# A nanobody against a MarR family protein

The target is an actinomycete protein of the MarR family of bacterial transcriptional regulators. The modelled site combines loops, strand residues and a helical surface, with both nonpolar and charged side chains.

Target sequence: MRSGVRMIEGMSTSPARSGQWTFLTNHARVLLRIARDPEVRLRDVASGIGITERAAQIIVSDLEAGGYLTRERVGRRNRYTIDPTVALRHPSEAGHPVGDLLGAFLSRENTPGPGPDGAPDA

Starting nanobody: EVQLVESGGGVVQPGGSLRLSCAASGFTFSSYLMYWYRQAAGIERELIAYITSGGTTGYVDSVKGRFTISRDNSENTMYLQMNSLRAEDTGLYYCARQKTPRWELYWWNFELLHWGQGTLVTVSS

The predicted pose of the binder on its target:
Amino acid sequence: MRSGVRMIEGMSTSPARSGQWTFLTNHARVLLRIARDPEVRLRDVASGIGITERAAQIIVSDLEAGGYLTRERVGRRNRYTIDPTVALRHPSEAGHPVGDLLGAFLSRENTPGPGPDGAPDA
Amino acid sequence: EVQLVESGGGVVQPGGSLRLSCAASGFTFSSYLMYWYRQAAGIERELIAYITSGGTTGYVDSVKGRFTISRDNSENTMYLQMNSLRAEDTGLYYCARQKTPRWELYWWNFELLHWGQGTLVTVSS
């Protein structure tokens, strides 16, 4: 087995039409969008990354089964809670919690955390 | 005034144990998510464990099975029991409170956390 072509190799083989590769899987993209907006609708997640809503639903189920998030119904929307301590799935990356991956993107984008209706510490 | 005061740090041999405490005051302790972070020299603070208001916990793999986070809401204190300590566990240990009593964890946004001053743990022969 070649080094660097692990489980991600199977997921980074391009969609049938493009033949191109990208650094992140759609699982990572879905999780990042949920981290930015824990009350996001899956339709909007799917539109934002260019997949079907059904594909987004499957991804969320995979993430939930892996322990990366939980969801609960609040009114007409889901709320998501991400567990940042869960290790990345691929054995070569399992020394890192998913929170390290997500935090790198969230911090660099200078994304404010969700305040409780905008009044945390002022 | 929100205050978090860590204690229990010290020098210990590899394989040893320490119990850290985080005494909290100035807020309704039982309503808030609490975190333990550690900082080794030259590295950013890293999240190592969290505990929710309802007692749900999470641990990064490097400490899972060796460290136990707990809280005693009647004493306004969070604990970190550290067993089987290793040299790489050396660092400053911070407790942190999420600034809001919401369900989301804001581990990445240090400005949305109240910080203690840290307690030093040194694991060496």

All structures and binding effects described here are computed, not measured. Residues are numbered sequentially along each chain, without an antibody numbering scheme.

Initially, the binder's CDR2 meets the target loop at D83 and T85, while CDR3 spreads over target P38, P84, L102 and P116. Each mutant is made from and compared with the reference, the best design so far.

## Mutant 1

Y50->T/G58->S is expected to reduce affinity greatly. In CDR2, Y50 hydrogen-bonds to target D83 and lies against D83 and T85, while binder G58 grazes T85. Threonine is probably too short to replace the tyrosine, and serine may crowd the loop, but their effects cannot be separated.

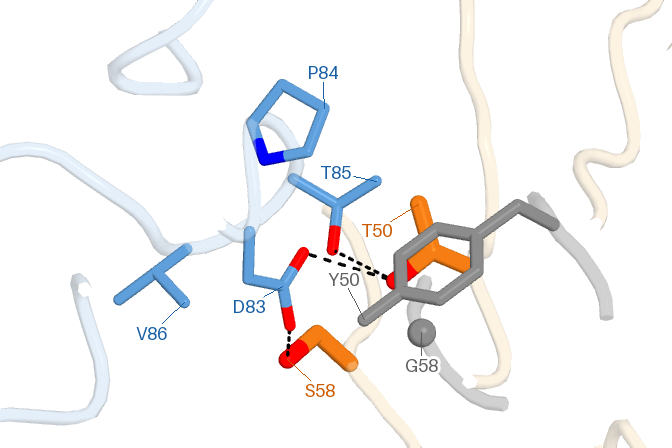
Y50->T/G58->S beside target D83 and T85, with old side chains gray, new ones orange and target residues blue. These views use one predicted model apiece and draw its polar contacts as dashes; a bond that most other predictions lack is treated as absent in the text.

## Mutant 2

With T100->F/Y106->N, computed binding goes down sharply. In CDR3, T100 rests on target P116, where a phenyl ring may be too bulky. Binder Y106 has no persistent partner in this reference, so the contacts do not explain its part, if any.

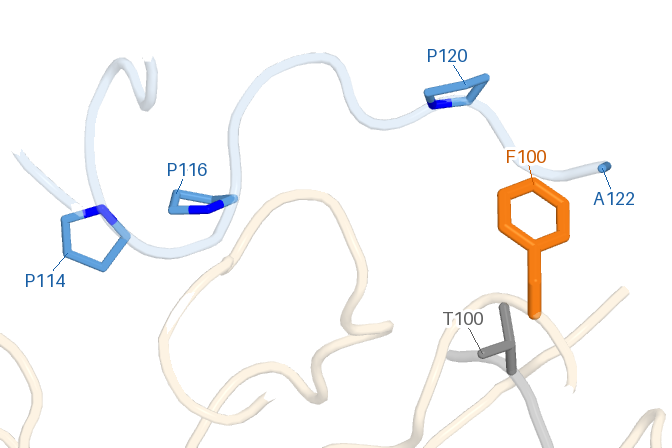
T100->F near target P114 and P116.

## Mutant 3

R102->N/W108->R is computed to be highly unfavorable. Binder R102 lies along target G115, and binder W108 covers G103 and L106 of the target helix. The mutant cannot be placed reliably, but a charged arginine is plausibly a poor substitute for an indole ring on that nonpolar patch.

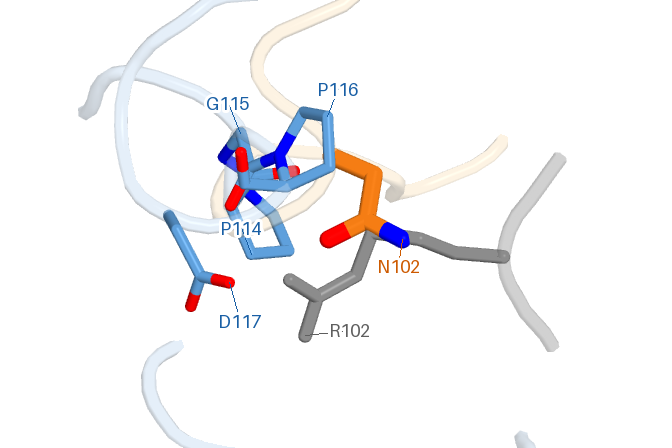
R102->N, overlaid on the reference pose, near target G115 and P116.

## Mutant 4

T56->K/Y59->Q is expected to enhance affinity, and this mutant becomes the reference. In CDR2, T56 has no stable contact, whereas the longer lysine just reaches target T70. Binder Q59 keeps the hydrogen bond to target T85, which uses the binder's backbone and so needs no aromatic ring. These small differences do not clearly explain the gain.

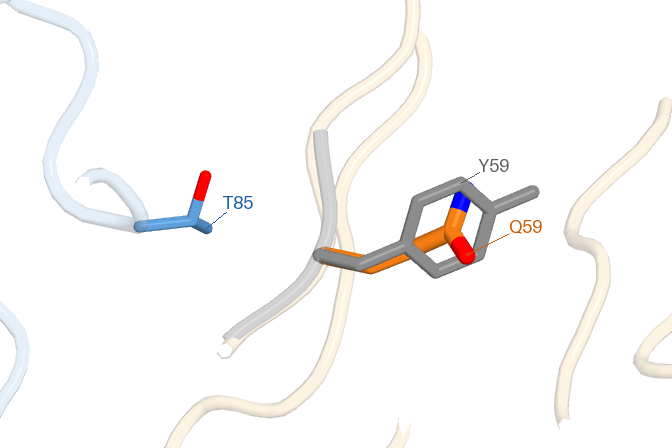
Y59->Q beside target T85.

## Mutant 5

For R102->N/W103->L/W108->I, predicted binding is greatly reduced. In the reference, binder R102 meets target P114, binder W103 spans target P38, E39, R79 and Y80, and binder W108 touches target L106. Leucine and isoleucine remain hydrophobic but offer less surface than tryptophan, which may matter at either position.

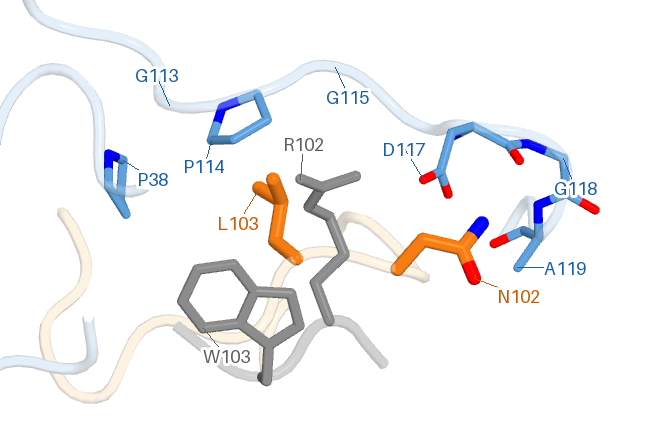
W103->L/R102->N, overlaid on the reference pose, near target P38 and P114.

## Mutant 6

Y32->M/Y50->A makes computed binding fall steeply. Y32, in CDR1, has no lasting contact at this stage. The likelier cause is alanine at binder position 50, which removes both the hydroxyl that bonds to target D83 and the ring that covers target T85.

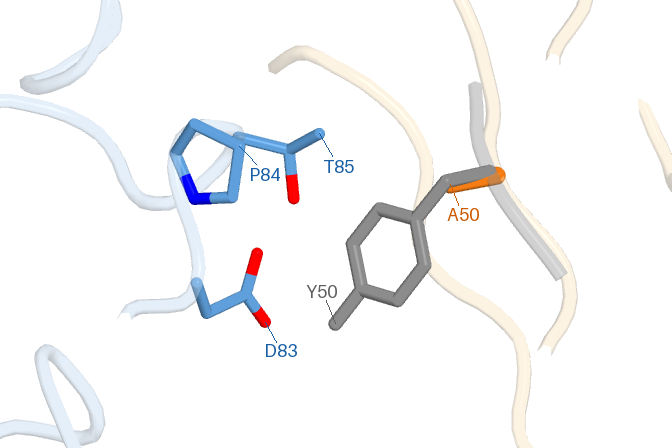
Y50->A, overlaid on the reference pose, beside target D83 and T85.

## Mutant 7

Y50->I/K56->T/R102->F is computed to be strongly unfavorable. Isoleucine cannot supply the tyrosine's hydrogen bond to target D83. The other mutations remove the lysine that brushes target T70 and the arginine beside target P114, so the cost may be shared.

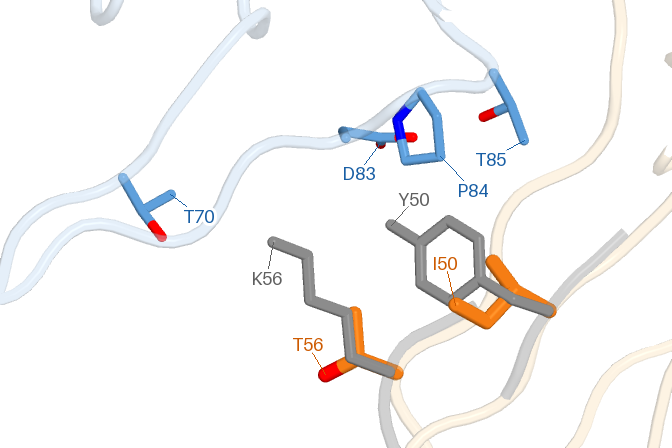
K56->T/Y50->I, overlaid on the reference pose, with target T70, D83 and T85.

## Mutant 8

G58->N/Y106->R is expected to reduce affinity substantially. Binder G58 sits close to target T85, where an added side chain may not fit. Binder Y106 now lies over target G113 and P114, an uncharged surface that probably suits a ring better than an arginine.

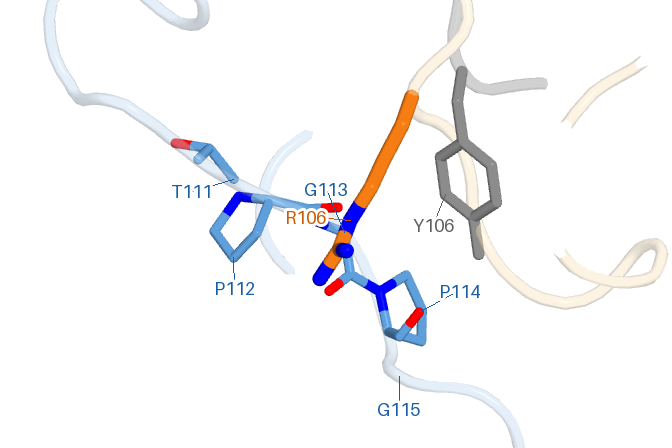
Y106->R, overlaid on the reference pose, near target G113 and P114.

## Mutant 9

With P101->F/W103->Y/W108->S, predicted binding is much reduced. Binder P101 has no regular partner, and position 103 stays aromatic. Serine at binder position 108, however, removes the large ring that meets target L106, a loss shared with mutants 3 and 5.

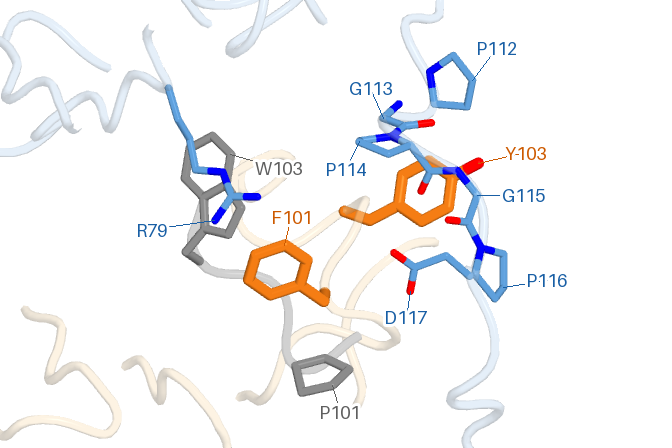
W103->Y/P101->F, overlaid on the reference pose, near target R79, P114 and D117.

## Mutant 10

P101->S/W103->S/Y106->L is computed to be favorable, and all three mutations are carried forward. Binder S103 trades the tryptophan's broad contact for a light touch on target T81, and neither S101 nor L106 of the binder engages the target steadily. Nearby, binder E104 gains a salt bridge to target R79, although binder R102 also comes close to that positive charge. Removing the bulky ring may let the salt bridge form, but no mutant isolates this effect.

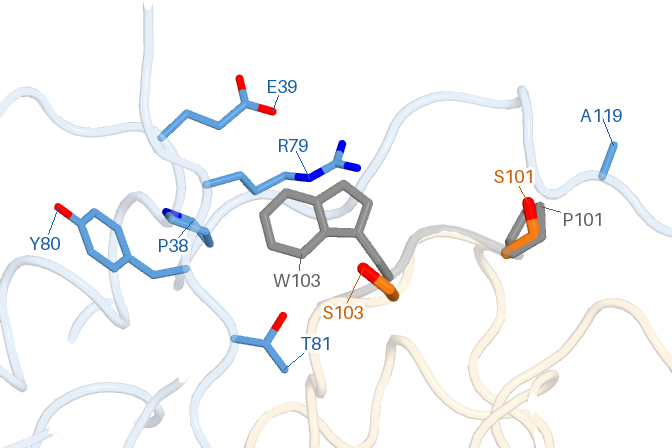
W103->S/P101->S with target P38, E39, R79 and T81.

## Mutant 11

With F27->Y/L106->Y, computed binding goes up, giving a new reference. The restored binder Y106 settles against target P114, a common pairing of aromatic ring and proline. In CDR1, position 27 loses its contact with target D121, while binder Y32 and T100 gain hydrogen bonds to target D117. The benefit may come from a better fit along this whole target loop.

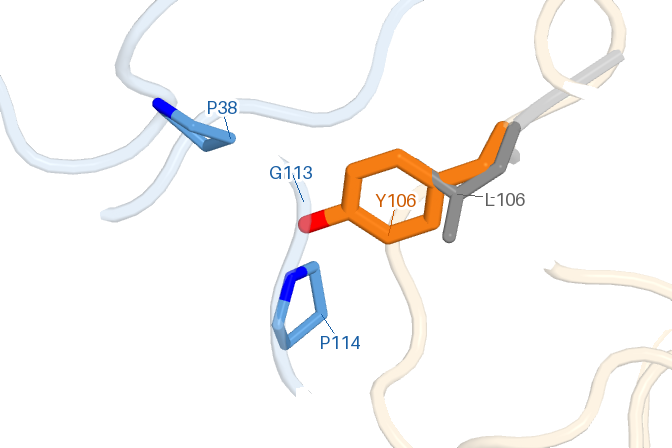
L106->Y near target G113 and P114.

## Mutant 12

K99->R/S101->H/W107->L is expected to reduce affinity severely. Binder W107 nestles among target I82, P84, G99 and L102 and hydrogen-bonds to the backbone of that glycine; leucine is smaller and lacks the indole NH. Binder K99 and S101 both bond to target D117, so that loop may be disturbed too.

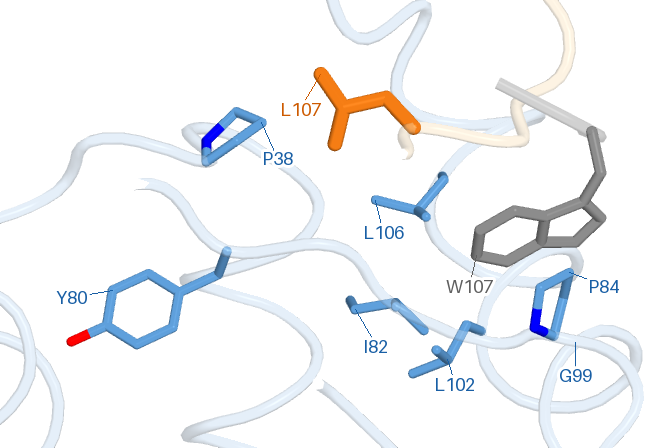
W107->L, overlaid on the reference pose, among target I82, P84, G99 and L102.

## Mutant 13

For T100->S/S103->Y/Y106->F, predicted binding is reduced. Binder Y103 adds hydrogen bonds to target E72 and R79, and binder S100 and F106 still meet target P114. However, binder position 100 loses its bond to target D117, and binder W108 loses touch with target S107. The new contacts apparently fail to offset these losses.

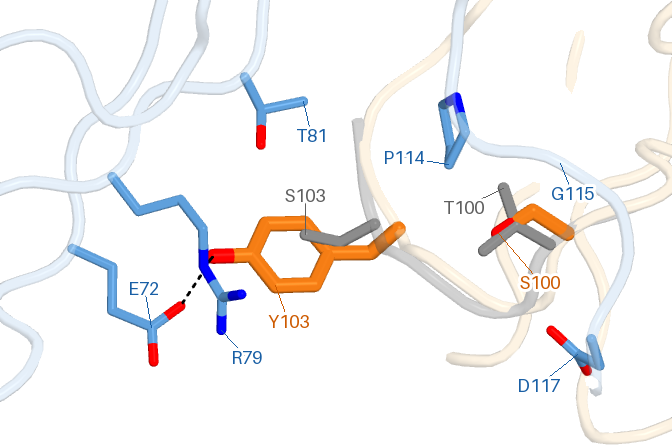
S103->Y/T100->S with target E72, R79, P114 and D117.

## Mutant 14

E104->D/W108->E is computed to be very unfavorable. Binder E104 lies against target P38 and pairs with target R79, a reach the shorter aspartate may lack. Glutamate at binder position 108 substitutes a charge for the ring covering target L106 and S107.

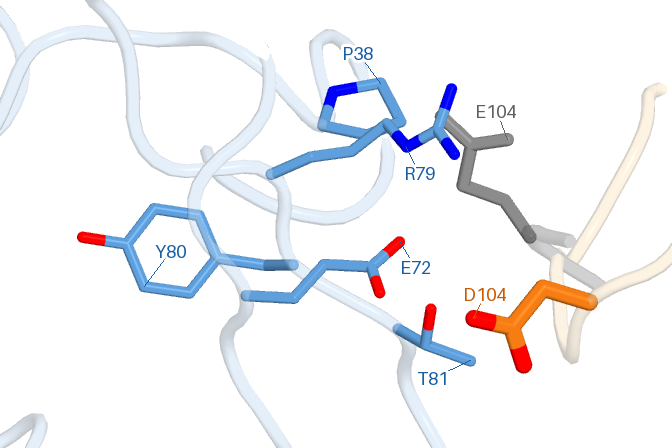
E104->D, overlaid on the reference pose, near target P38 and R79.

## Mutant 15

With E104->Q/W108->L, computed binding drops far below the reference. Glutamine keeps the length of glutamate but lacks the charge for a salt bridge to target R79. Leucine probably covers less of the target helix than tryptophan does. Either change could dominate.

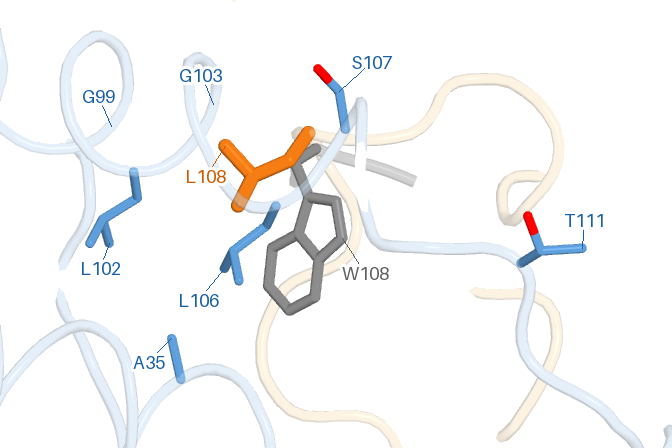
W108->L beside target G103, L106 and S107.

## Mutant 16

S101->Y/L105->G is expected to reduce affinity greatly. Binder S101 hydrogen-bonds to target D117 through both backbone and side chain, a compact arrangement that tyrosine is unlikely to copy. Glycine removes the leucine resting on target P84 and may also loosen CDR3.

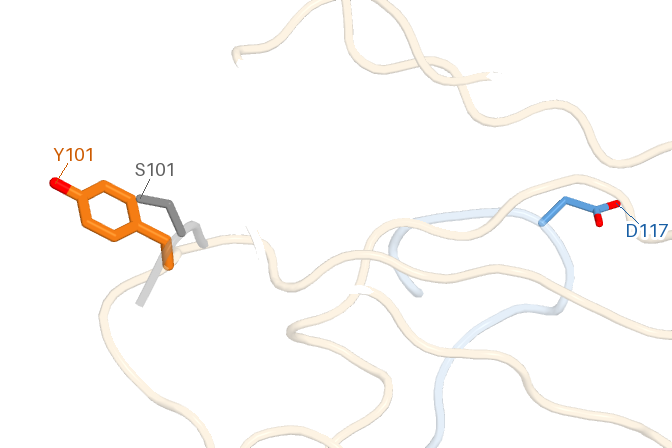
S101->Y beside target D117.

## Mutant 17

For Y50->R/G58->R/Q59->V, predicted binding is sharply reduced. Arginine could in principle pair with target D83, but no dependable bound structure emerges. Losing binder Y50 and crowding target T85 from binder position 58 are plausible causes. Binder Q59 bonds to T85 through its backbone, which valine could also do.

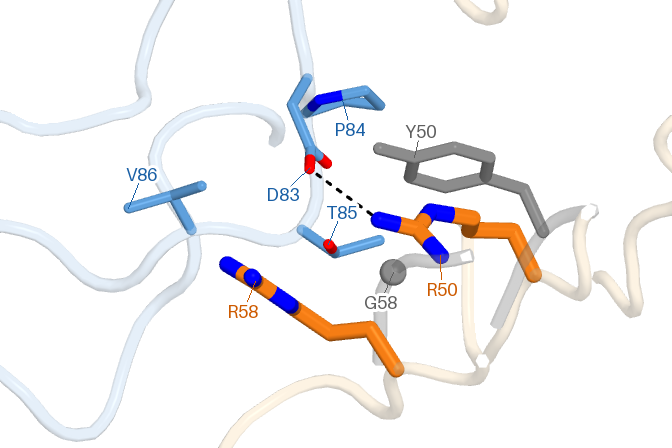
Y50->R/G58->R beside target D83 and T85.

## Mutant 18

Q59->Y/S101->G/S103->D is computed to be unfavorable. Binder Y59 keeps the backbone bond to target T85, and binder D103 only skims target T81. The main difference is at target D117, which loses its hydrogen bonds to binder positions 32, 100 and 101. Serine at 101 may therefore help organize its neighbors.

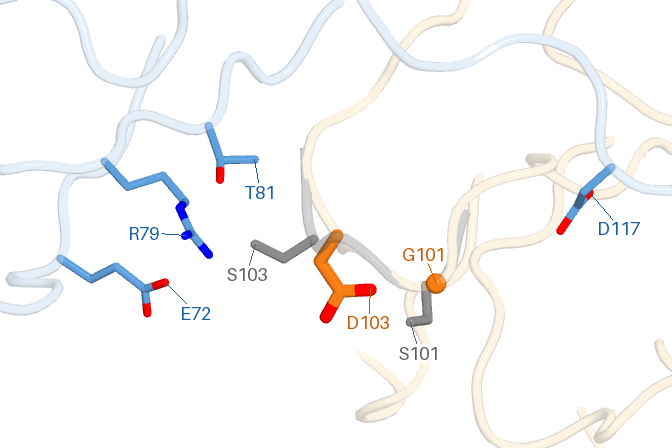
S103->D/S101->G with target R79, T81 and D117.

## What the target wants from a binder

The best design is mutant 11, whose predicted binding is greatly improved over the start. Its net mutations are F27->Y/T56->K/Y59->Q/P101->S/W103->S.

Final nanobody: EVQLVESGGGVVQPGGSLRLSCAASGYTFSSYLMYWYRQAAGIERELIAYITSGGKTGQVDSVKGRFTISRDNSENTMYLQMNSLRAEDTGLYYCARQKTSRSELYWWNFELLHWGQGTLVTVSS

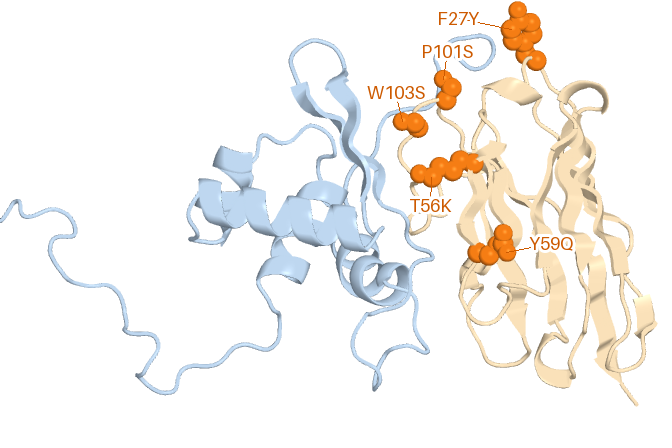
The final complex, with the target pale blue, the binder pale orange and side chains that differ from the start as orange spheres.

The predictions favor large aromatic side chains on the target's nonpolar surface: binder W107 between target P84 and L102, and binder W108 over target L106 and S107. Binder L47 and L105 add hydrophobic contact with target P84. Beside target D83 and T85, they favor a tyrosine at binder position 50, a glycine at 58 and a backbone hydrogen bond from 59.

The preferred polar contacts center on target D117, held by binder Y32, the K99 backbone and the small hydroxyl residues T100 and S101, with binder Y106 against nearby target P114. Complementary charges pair binder E104 with target R79 and binder R102 with target E39. A small serine suffices at binder position 103, where more contact need not improve computed binding.

The predictions disfavor mutants that replace binder Y50, W107 or W108, add bulk at 58, put large rings at 100 or 101, strip the side chain from 105, or shorten or neutralize E104. Because every mutant combines mutations, each of these preferences remains an inference.